The starting design is a nanobody that sits against shikimate kinase from Lachnospiraceae, mainly through its CDR3 loop.

Target: MQIYLIGFMGTGKTSTGEALSKLTGRELFDTDDLIVSQERKSITEIFKESGEEGFREIETGVFKKLSEKQGNSIISCGGGAPLREKNVSYMKKNGTVVRLTATAETVYDRVKGDTLRPLLQAKDPLERIKTLMNQREEAYSAAADITVETDDKTPEEVAAIICESLTK

Starting binder: EVQLVESGGGLVQAGGSLRLFCAASGFTVRGVEVAWLRQAPGKRREWVALIYDDDTTSYADSVKDRFTISRDNAKNTVSLQMNSLKPEDTAIYFCARIFDQRYALWGQGTQVTVSS

Here is the predicted structure of the unmutated complex.
């Protein structure tokens, strides 16, 4: 039974995935890393050669392959992955989808150090974050089997909550 | 293959105007986020202007009220009108497509030089 971590940027997917891996002994994979490894090209190179649709088809192919494995890995999913229903269908075929949430303020605080991030280039970055989070709310909510709030929690606390929820 | 190609750079006197173009090929500019950035020699690349998928816009404080970003869906371009140019606007100007909250595609850049 796979664990698929989804959520907006800055909700702690990477750090939670690492903590969950240590807690459970499960191996952690990142879908963007799997894409890069499979294609032997950077995300930028893939986009240049095949565009948005080509990237999305490759990404869906990765989820299809993951769905065909019997395993107990942790999969950190790219933020756009749950927006395609087909990707979510593959996740649910052999796994539990865990959504991480945070307030827009927490997301802003976590990402504000990356000065080239496009989100931070907006005139009002906090309002832009709220707008993007609202746009994705329906897709993330529909995809999630479990939702865990990360505000004011350590990655270890979040991982423990995930484990407790999975044993129910 | 998808590309962005900048054009319209050149030498202009302070106080003058210049219009840059970013031409897309292999995809349409309709409904995508595009940014202009610039890099002066020895300085870090900095954001200049952004046009969102809904045609709302955002500008760096240093260029607000002097620069205008706009989209032409018929020509498949995004442009940057630069007015009241100052020597500190001298830089290589890049356009970039934003995808999944990252700069996924870059042009090669066009030089703008503003003389006093």
């Amino acid at each position: 039974m796979q664990i698929y971590l989804i959520g907006f940027m800055g909700t702690g997917k990477t750090s939670t995935g690492e903590a969950l891996s240590k807690l459970t002994g499960r191996e952690l994979f990142d879908t963007d890393d799997l894409i890069v490894s499979q294609e032997r090209k950077s995300i930028t190179e893939i986009f240049k050669e095949s565009g948005e649709e080509g990237f999305r088809e490759i990404e869906t192919g990765v989820f299809k392959k993951l769905s065909e494995k019997q395993g107990n890995s942790i999969i950190s999913c790219g933020g756009g992955a749950p927006l395609r229903e087909k990707n979510v269908s593959y996740m649910k075929k052999n796994g539990t989808v865990v959504r991480l949430t945070a307030t827009a303020e927490t997301v802003y605080d976590r990402v504000k150090g990356d000065t080239l991030r496009p989100l931070l280039q907006a005139k009002d970055p906090l309002e832009r974050i709220k707008t993007l989070m609202n746009q994705r709310e329906e897709a993330y909510s529909a995809a999630a089997d479990i939702t865990v709030e990360t505000d004011d929690k350590t990655p270890e606390e979040v991982a423990a909550i995930i484990c407790e929820s999975l044993t129910k | 293959e998808v590309q962005l190609v900048e054009s319209g750079g050149g030498l202009v006197q302070a106080g003058g105007s210049l219009r840059l173009f970013c031409a897309a090929s292999g995809f349409t500019v309709r409904g995508v986020e595009v940014a202009w950035l610039r890099q002066a020699p020895g300085k870090r690349r900095e954001w200049v202007a952004l046009i969102y998928d809904d045609d709302t816009t955002s500008y760096a404080d240093s260029v607000k009220d002097r620069f205008t970003i706009s989209r032409d869906n018929a020509k498949n371009t995004v442009s940057l009108q630069m007015n009241s140019l100052k020597p500190e606007d001298t830089a290589i100007y890049f356009c970039a497509r934003i995808f999944d909250q990252r700069y996924a595609l870059w042009g090669q850049g066009t030089q703008v030089t503003v003389s006093s």

Numbering runs sequentially along each chain, not by an antibody scheme. CDR3 gathers around target Phe47, Glu52 and Arg56 and reaches Pro118, while CDR1 and CDR2 face the target stretch from Ala122 to Arg128. Every structure and outcome here is a computed prediction, not a laboratory measurement.

Each candidate is compared with the parent, the best design so far. Swapped residues always belong to the binder, and the residues they touch to the target.

## Candidate 1

Problem: Phe99 rests against target Phe47, Glu52, Phe55 and Arg56, Asp100 forms a salt bridge with Arg56, and Tyr103 touches Pro118. Say whether p.Phe99Pro, p.Asp100Val and p.Tyr103Arg raise predicted binding.

Solution: They don't; they lower it sharply, leaving no reliable pose. Losing two rings and a salt bridge probably strips CDR3 of its grip.

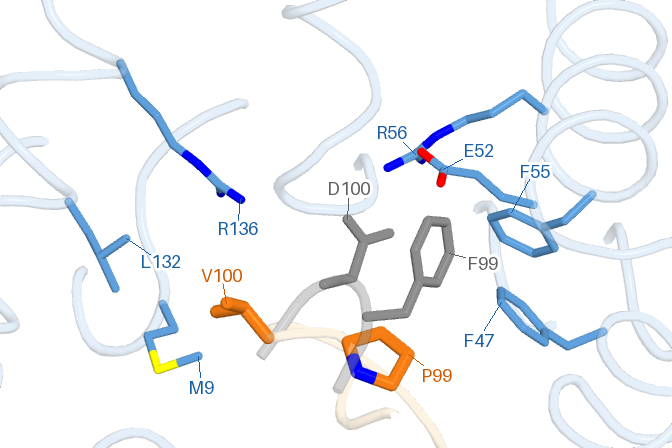
Swaps p.Asp100Val and p.Phe99Pro laid onto the parent's pose near target Phe47 and Arg56, with old side chains gray, new ones orange and target residues blue. These views use one predicted model apiece and draw its polar contacts as dashes; a bond that most other predictions lack is treated as absent in the text.

## Candidate 2

Problem: Arg97 pairs with target Glu52 and touches Phe47; Leu105 lies on Phe47 and Lys48. Is the p.Arg97Val, p.Leu105Lys variant predicted to bind worse than the parent?

Solution: Yes, far worse, and it cannot be placed confidently. Valine cannot keep the salt bridge, and lysine may repel target Lys48.

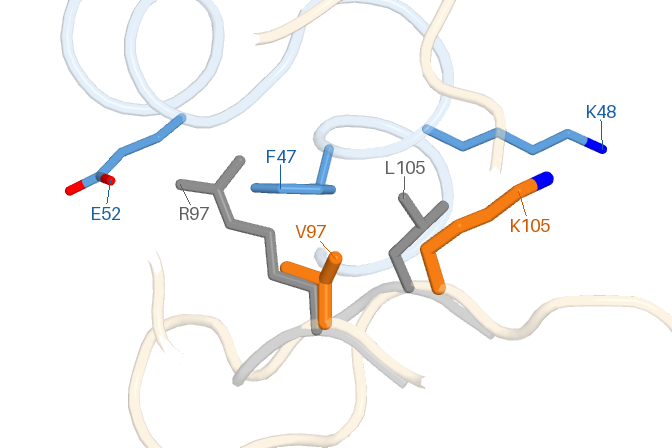
Swaps p.Leu105Lys and p.Arg97Val near target Phe47, Lys48 and Glu52.

## Candidate 3

Problem: Arg97 and Asp100 pair with target Glu52 and Arg56, respectively. Do p.Arg97Lys and p.Asp100Tyr strengthen or weaken the modelled complex?

Solution: They weaken it greatly, and the pose becomes uncertain. Lysine keeps its charge, so the lost acid is a natural suspect, though neither swap is tested alone.

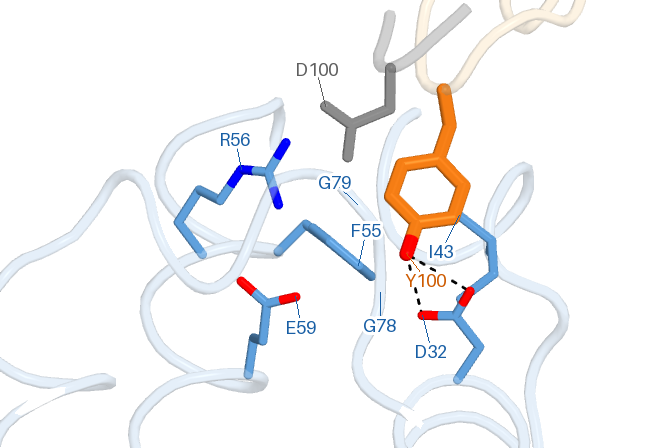
Swap p.Asp100Tyr near target Phe55 and Arg56.

## Candidate 4

Problem: Ser58 touches target Ala122 and hydrogen-bonds to the Lys123 backbone; Ala104 touches Phe47. Do p.Ser58Gly and p.Ala104Lys make a better or a worse binder?

Solution: A much worse one, by prediction, with no dependable placement. Glycine lacks the hydroxyl, and lysine's charge probably suits target Phe47 poorly.

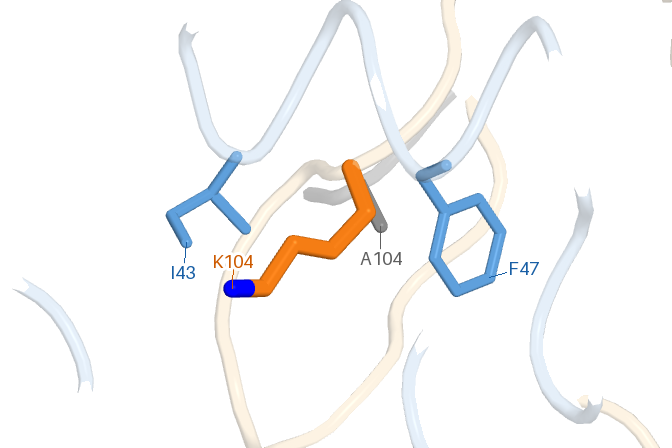
Swap p.Ala104Lys near target Ile43 and Phe47.

## Candidate 5

Problem: Phe99 and Leu105 both lean on target Phe47. What consequence do p.Phe99Tyr and p.Leu105Gln have for binding?

Solution: Predicted binding becomes much weaker, and no convincing pose emerges. Both swaps add polar groups, which may be costly to bury against that ring.

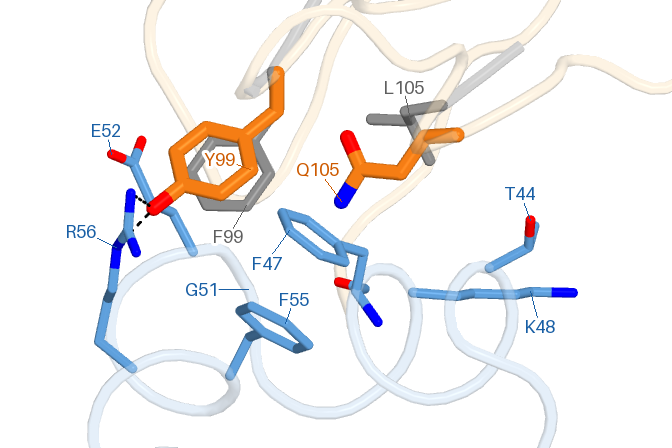
Swaps p.Phe99Tyr and p.Leu105Gln near target Phe47, Lys48 and Phe55.

## Candidate 6

Problem: Arg97 and Phe99 share target Phe47 and Glu52, while Gln101 touches Met9. Is the effect of p.Arg97Trp, p.Phe99Leu and p.Gln101Met on predicted affinity positive, negative or null?

Solution: Negative. Met101 adds target Phe8 and Leu132, but Trp97 only rests on Glu52, Leu99 loses Phe55 and Arg56, and Phe47 is less covered. The gains apparently cannot repay the lost packing and salt bridge, and the starting design remains the parent.

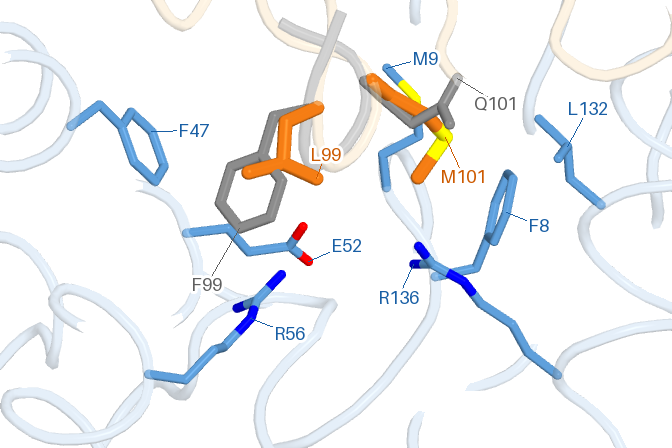
Swaps p.Gln101Met and p.Phe99Leu near target Met9, Phe47 and Leu132.

## Candidate 7

Problem: Tyr52 lies against target Ala122 and Arg128, and Ala104 against Phe47. Say whether p.Tyr52Arg and p.Ala104Ile raise predicted binding.

Solution: They do, and both carry forward. Ile104 spans target Ile43 and Phe47, while Arg52 puts a like charge beside target Arg128. The added hydrophobic packing probably outweighs that repulsion.

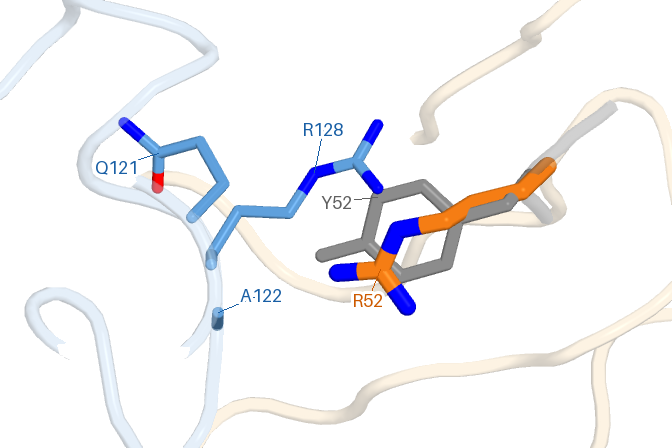
Swap p.Tyr52Arg near target Ala122 and Arg128.

## Candidate 8

Problem: Arg52 adjoins target Arg128, and Ile104 covers Ile43 and Phe47. Is the p.Arg52Lys, p.Ile104Ala variant expected to bind worse than the parent?

Solution: Yes, far worse, despite new hydrogen bonds elsewhere. Lys52 only grazes target Arg128, and Ala104 loses Ile43. The positive charge stays without the packing that seemingly paid for it.

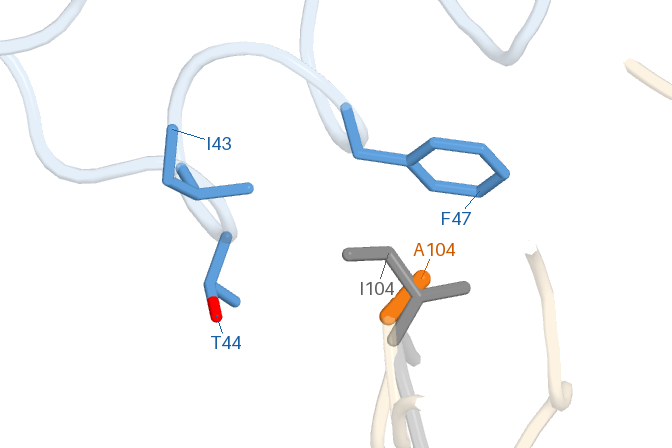
Swap p.Ile104Ala near target Ile43, Thr44 and Phe47.

## Candidate 9

Problem: Val34 has no lasting target contact, and Tyr103 touches target Pro118. Do p.Val34Ile and p.Tyr103Trp strengthen or weaken the modelled complex?

Solution: They strengthen it, and both are kept. Trp103 lies on target Pro118 and Gln121 and hydrogen-bonds to the Leu116 backbone. A broad ring with its own hydrogen-bond donor plausibly suits this surface, although Ile34, still without a steady contact, could help indirectly.

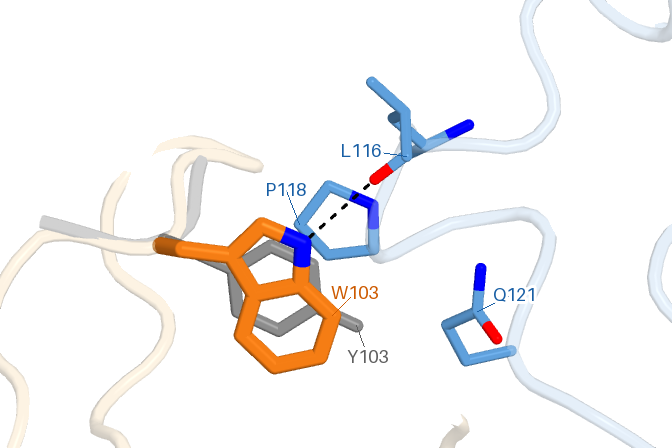
Swap p.Tyr103Trp near target Leu116, Pro118 and Gln121.

## Candidate 10

Problem: Arg30 makes no consistent contact, and Arg52 sits beside target Arg128. Do p.Arg30Ser and p.Arg52Tyr give a better or a worse binder?

Solution: A better predicted binder, which becomes the parent. Tyr52 rests on target Arg128 without the like charge, probably relieving repulsion. Contacts reveal no role for Ser30.

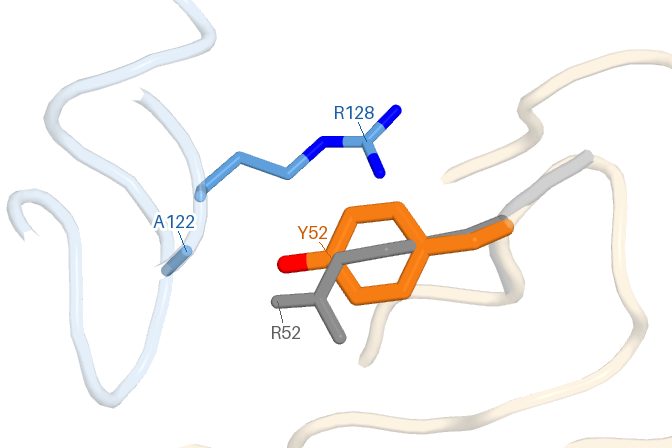
Swap p.Arg52Tyr near target Ala122 and Arg128.

## Candidate 11

Problem: Tyr52 touches target Arg128, and Asp100 now pairs with both Arg56 and Arg136. What do p.Tyr52Ser and p.Asp100Pro do to binding?

Solution: Computed binding becomes far weaker, with no trustworthy pose. Serine offers little packing, while proline cannot form salt bridges and may distort the loop.

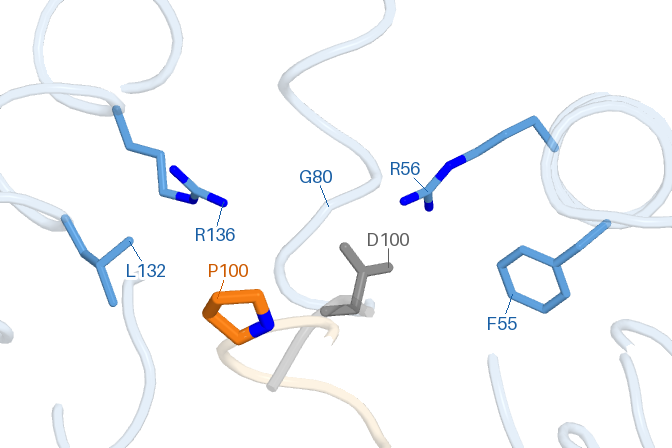
Swap p.Asp100Pro near target Arg56 and Arg136.

## Candidate 12

Problem: Phe99 meets target Phe47 and Phe55, Asp100 holds Arg56 and Arg136, and Leu105 touches Lys48. Is the effect of p.Phe99Tyr, p.Asp100Tyr and p.Leu105Tyr on predicted affinity positive, negative or null?

Solution: Strongly negative, and the binder finds no clear placement. Three tyrosines may crowd the site, and the target arginines lose their acidic partner.

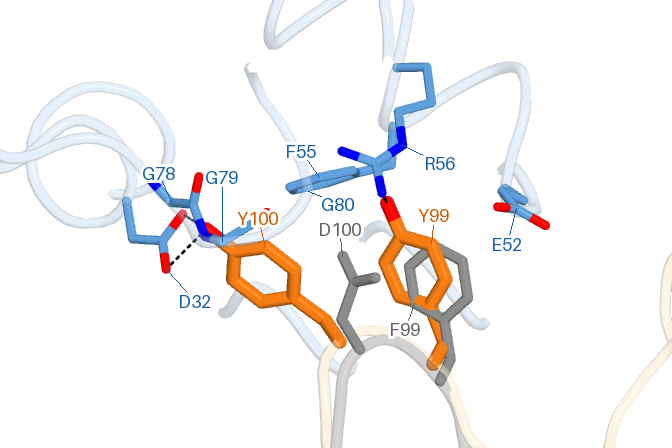
Swaps p.Phe99Tyr and p.Asp100Tyr near target Glu52, Phe55 and Arg56.

## Candidate 13

Problem: Leu50 touches target Gln121, Asp53 scarcely reaches Arg128 and Gln135, and Ser58 hydrogen-bonds to the Lys123 backbone. Say whether p.Leu50Thr, p.Asp53Glu and p.Ser58Lys raise predicted binding.

Solution: They do, and all three carry forward. Glu53 pairs with target Arg128 and hydrogen-bonds to Gln135, Lys58 bridges target Asp124 and Glu127, and Thr50 just brushes Ala122. Binder Asp61 also pairs with target Lys123. Longer side chains likely bring complementary charges within reach.

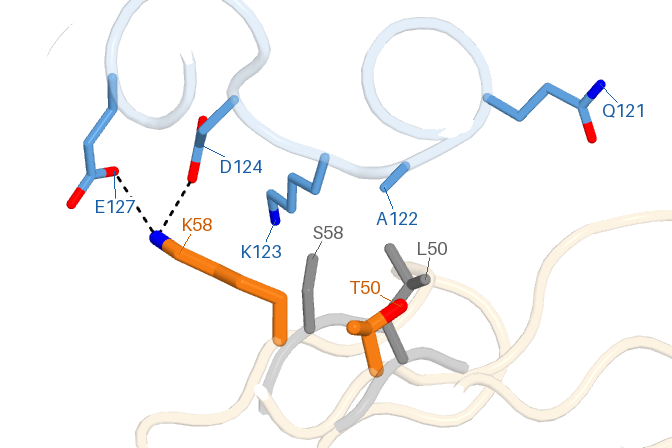
Swaps p.Ser58Lys and p.Leu50Thr near target Ala122, Asp124 and Glu127.

## Candidate 14

Problem: Glu33, Arg97 and Arg102 form salt bridges with target Arg128, Glu52 and Asp32, respectively. Is the p.Glu33Gln, p.Arg97Ile, p.Arg102Tyr variant predicted to bind worse than the parent?

Solution: Yes, much worse, without a credible pose. Removing three charge pairs is the likely cause, though their shares cannot be separated.

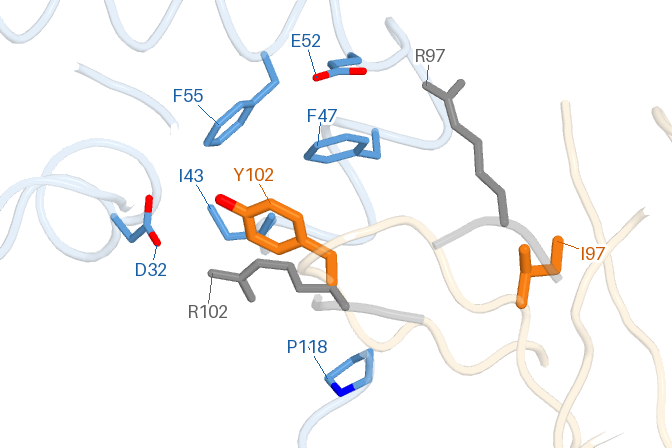
Swaps p.Arg102Tyr and p.Arg97Ile near target Asp32, Phe47 and Glu52.

## Candidate 15

Problem: Tyr52 rests on target Arg128, and Lys58 pairs with Asp124 and Glu127. Do p.Tyr52Phe and p.Lys58Ser strengthen or weaken the modelled complex?

Solution: They weaken it. Phe52 keeps its contact, but Ser58 trades the salt bridges for a hydrogen bond to the target Lys123 backbone. That exchange probably hurts, as may looser packing by binder Gln101.

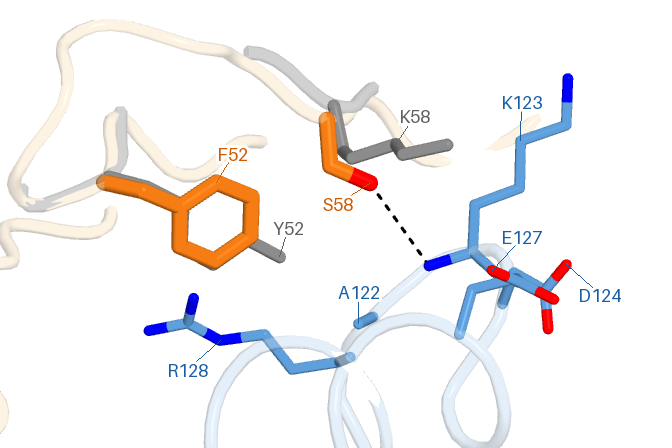
Swaps p.Lys58Ser and p.Tyr52Phe near target Asp124, Glu127 and Arg128.

## Candidate 16

Problem: Glu53 engages target Arg128 and Gln135, and Trp103 hydrogen-bonds to the Leu116 backbone. Do p.Glu53Asp and p.Trp103Tyr make a better or a worse binder?

Solution: A far worse one, by prediction. Asp53 hardly reaches either partner, and Tyr103 bonds to target Gln121 instead of Leu116. The same charge on a shorter side chain seems insufficient, though both swaps may contribute.

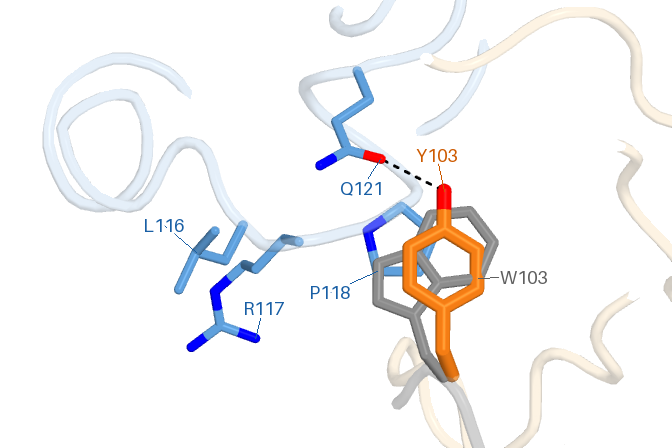
Swap p.Trp103Tyr near target Leu116, Pro118 and Gln121.

## Candidate 17

Problem: Gln101 touches target Met9 and Pro118 and hydrogen-bonds to the Leu119 backbone, as Trp103 does to Leu116. What consequence do p.Gln101Phe and p.Trp103Tyr have for binding?

Solution: Predicted binding becomes weaker. Phe101 lies among target Phe8, Met9, Leu132 and Arg136, its backbone bonding to Arg117, and Tyr103 bonds to Gln121. These contacts apparently fail to replace the original hydrogen bonds.

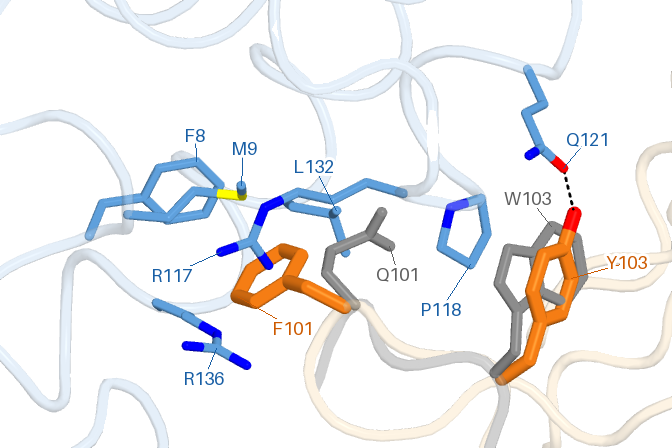
Swaps p.Gln101Phe and p.Trp103Tyr near target Met9, Pro118 and Leu132.

## Candidate 18

Problem: Phe99 nestles among target Phe47, Glu52, Phe55 and Arg56; Ile104 covers Ile43, Thr44 and Phe47. Is the effect of p.Phe99His and p.Ile104Val on predicted affinity positive, negative or null?

Solution: Strongly negative. His99 hydrogen-bonds to target Arg56 but loses Phe55, and Val104 retains only Phe47. The smaller side chains probably leave this hydrophobic patch underfilled.

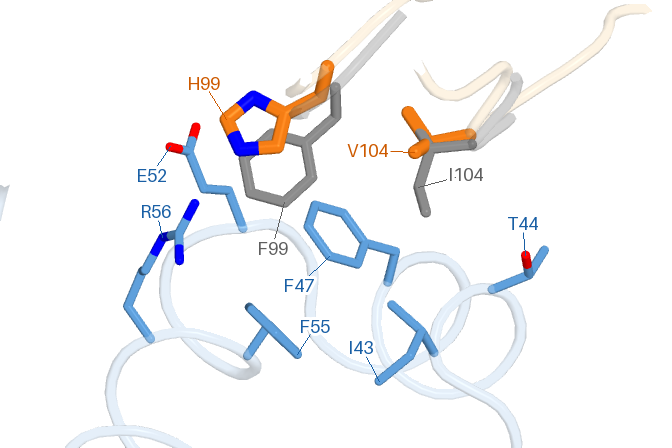
Swaps p.Phe99His and p.Ile104Val near target Ile43, Phe47 and Phe55.

## What the target wants

The best design is candidate 13, which has a confidently modelled interface and is predicted to bind far better than the start. It carries p.Arg30Ser, p.Val34Ile, p.Leu50Thr, p.Asp53Glu, p.Ser58Lys, p.Tyr103Trp and p.Ala104Ile.

Final binder: EVQLVESGGGLVQAGGSLRLFCAASGFTVSGVEIAWLRQAPGKRREWVATIYEDDTTKYADSVKDRFTISRDNAKNTVSLQMNSLKPEDTAIYFCARIFDQRWILWGQGTQVTVSS

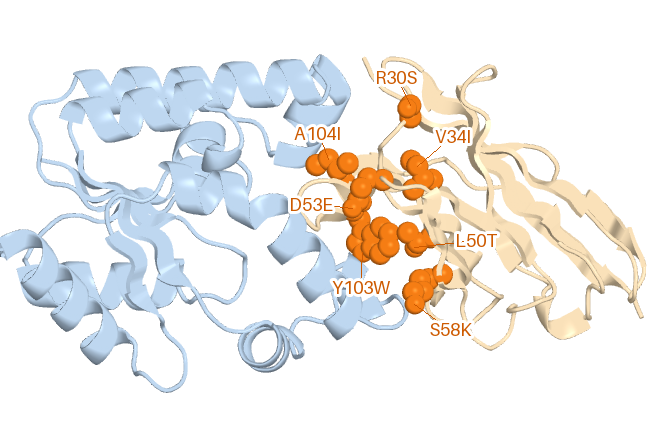
The whole final complex, with the target pale blue, the binder pale orange and side chains that differ from the start as orange spheres.

Because the swaps come in groups, individual roles are inferred. The predictions favor hydrophobic packing by binder Phe99 and Ile104 around target Phe47, with binder Gln101 and Trp103 hydrogen-bonding to the target backbone near Pro118.

They also favor matched charges with enough reach. On the binder, that means Arg97 facing target Glu52, Asp100 facing Arg56 and Arg136, Arg102 facing Asp32, and Lys58 facing Asp124 and Glu127. Target Arg128 is best met by the binder's acidic Glu33 and Glu53 and a neutral ring at position 52.

The predictions disfavor removing those charge pairs, placing a positive charge beside target Arg128, and putting smaller or more polar side chains at binder positions 99 and 104.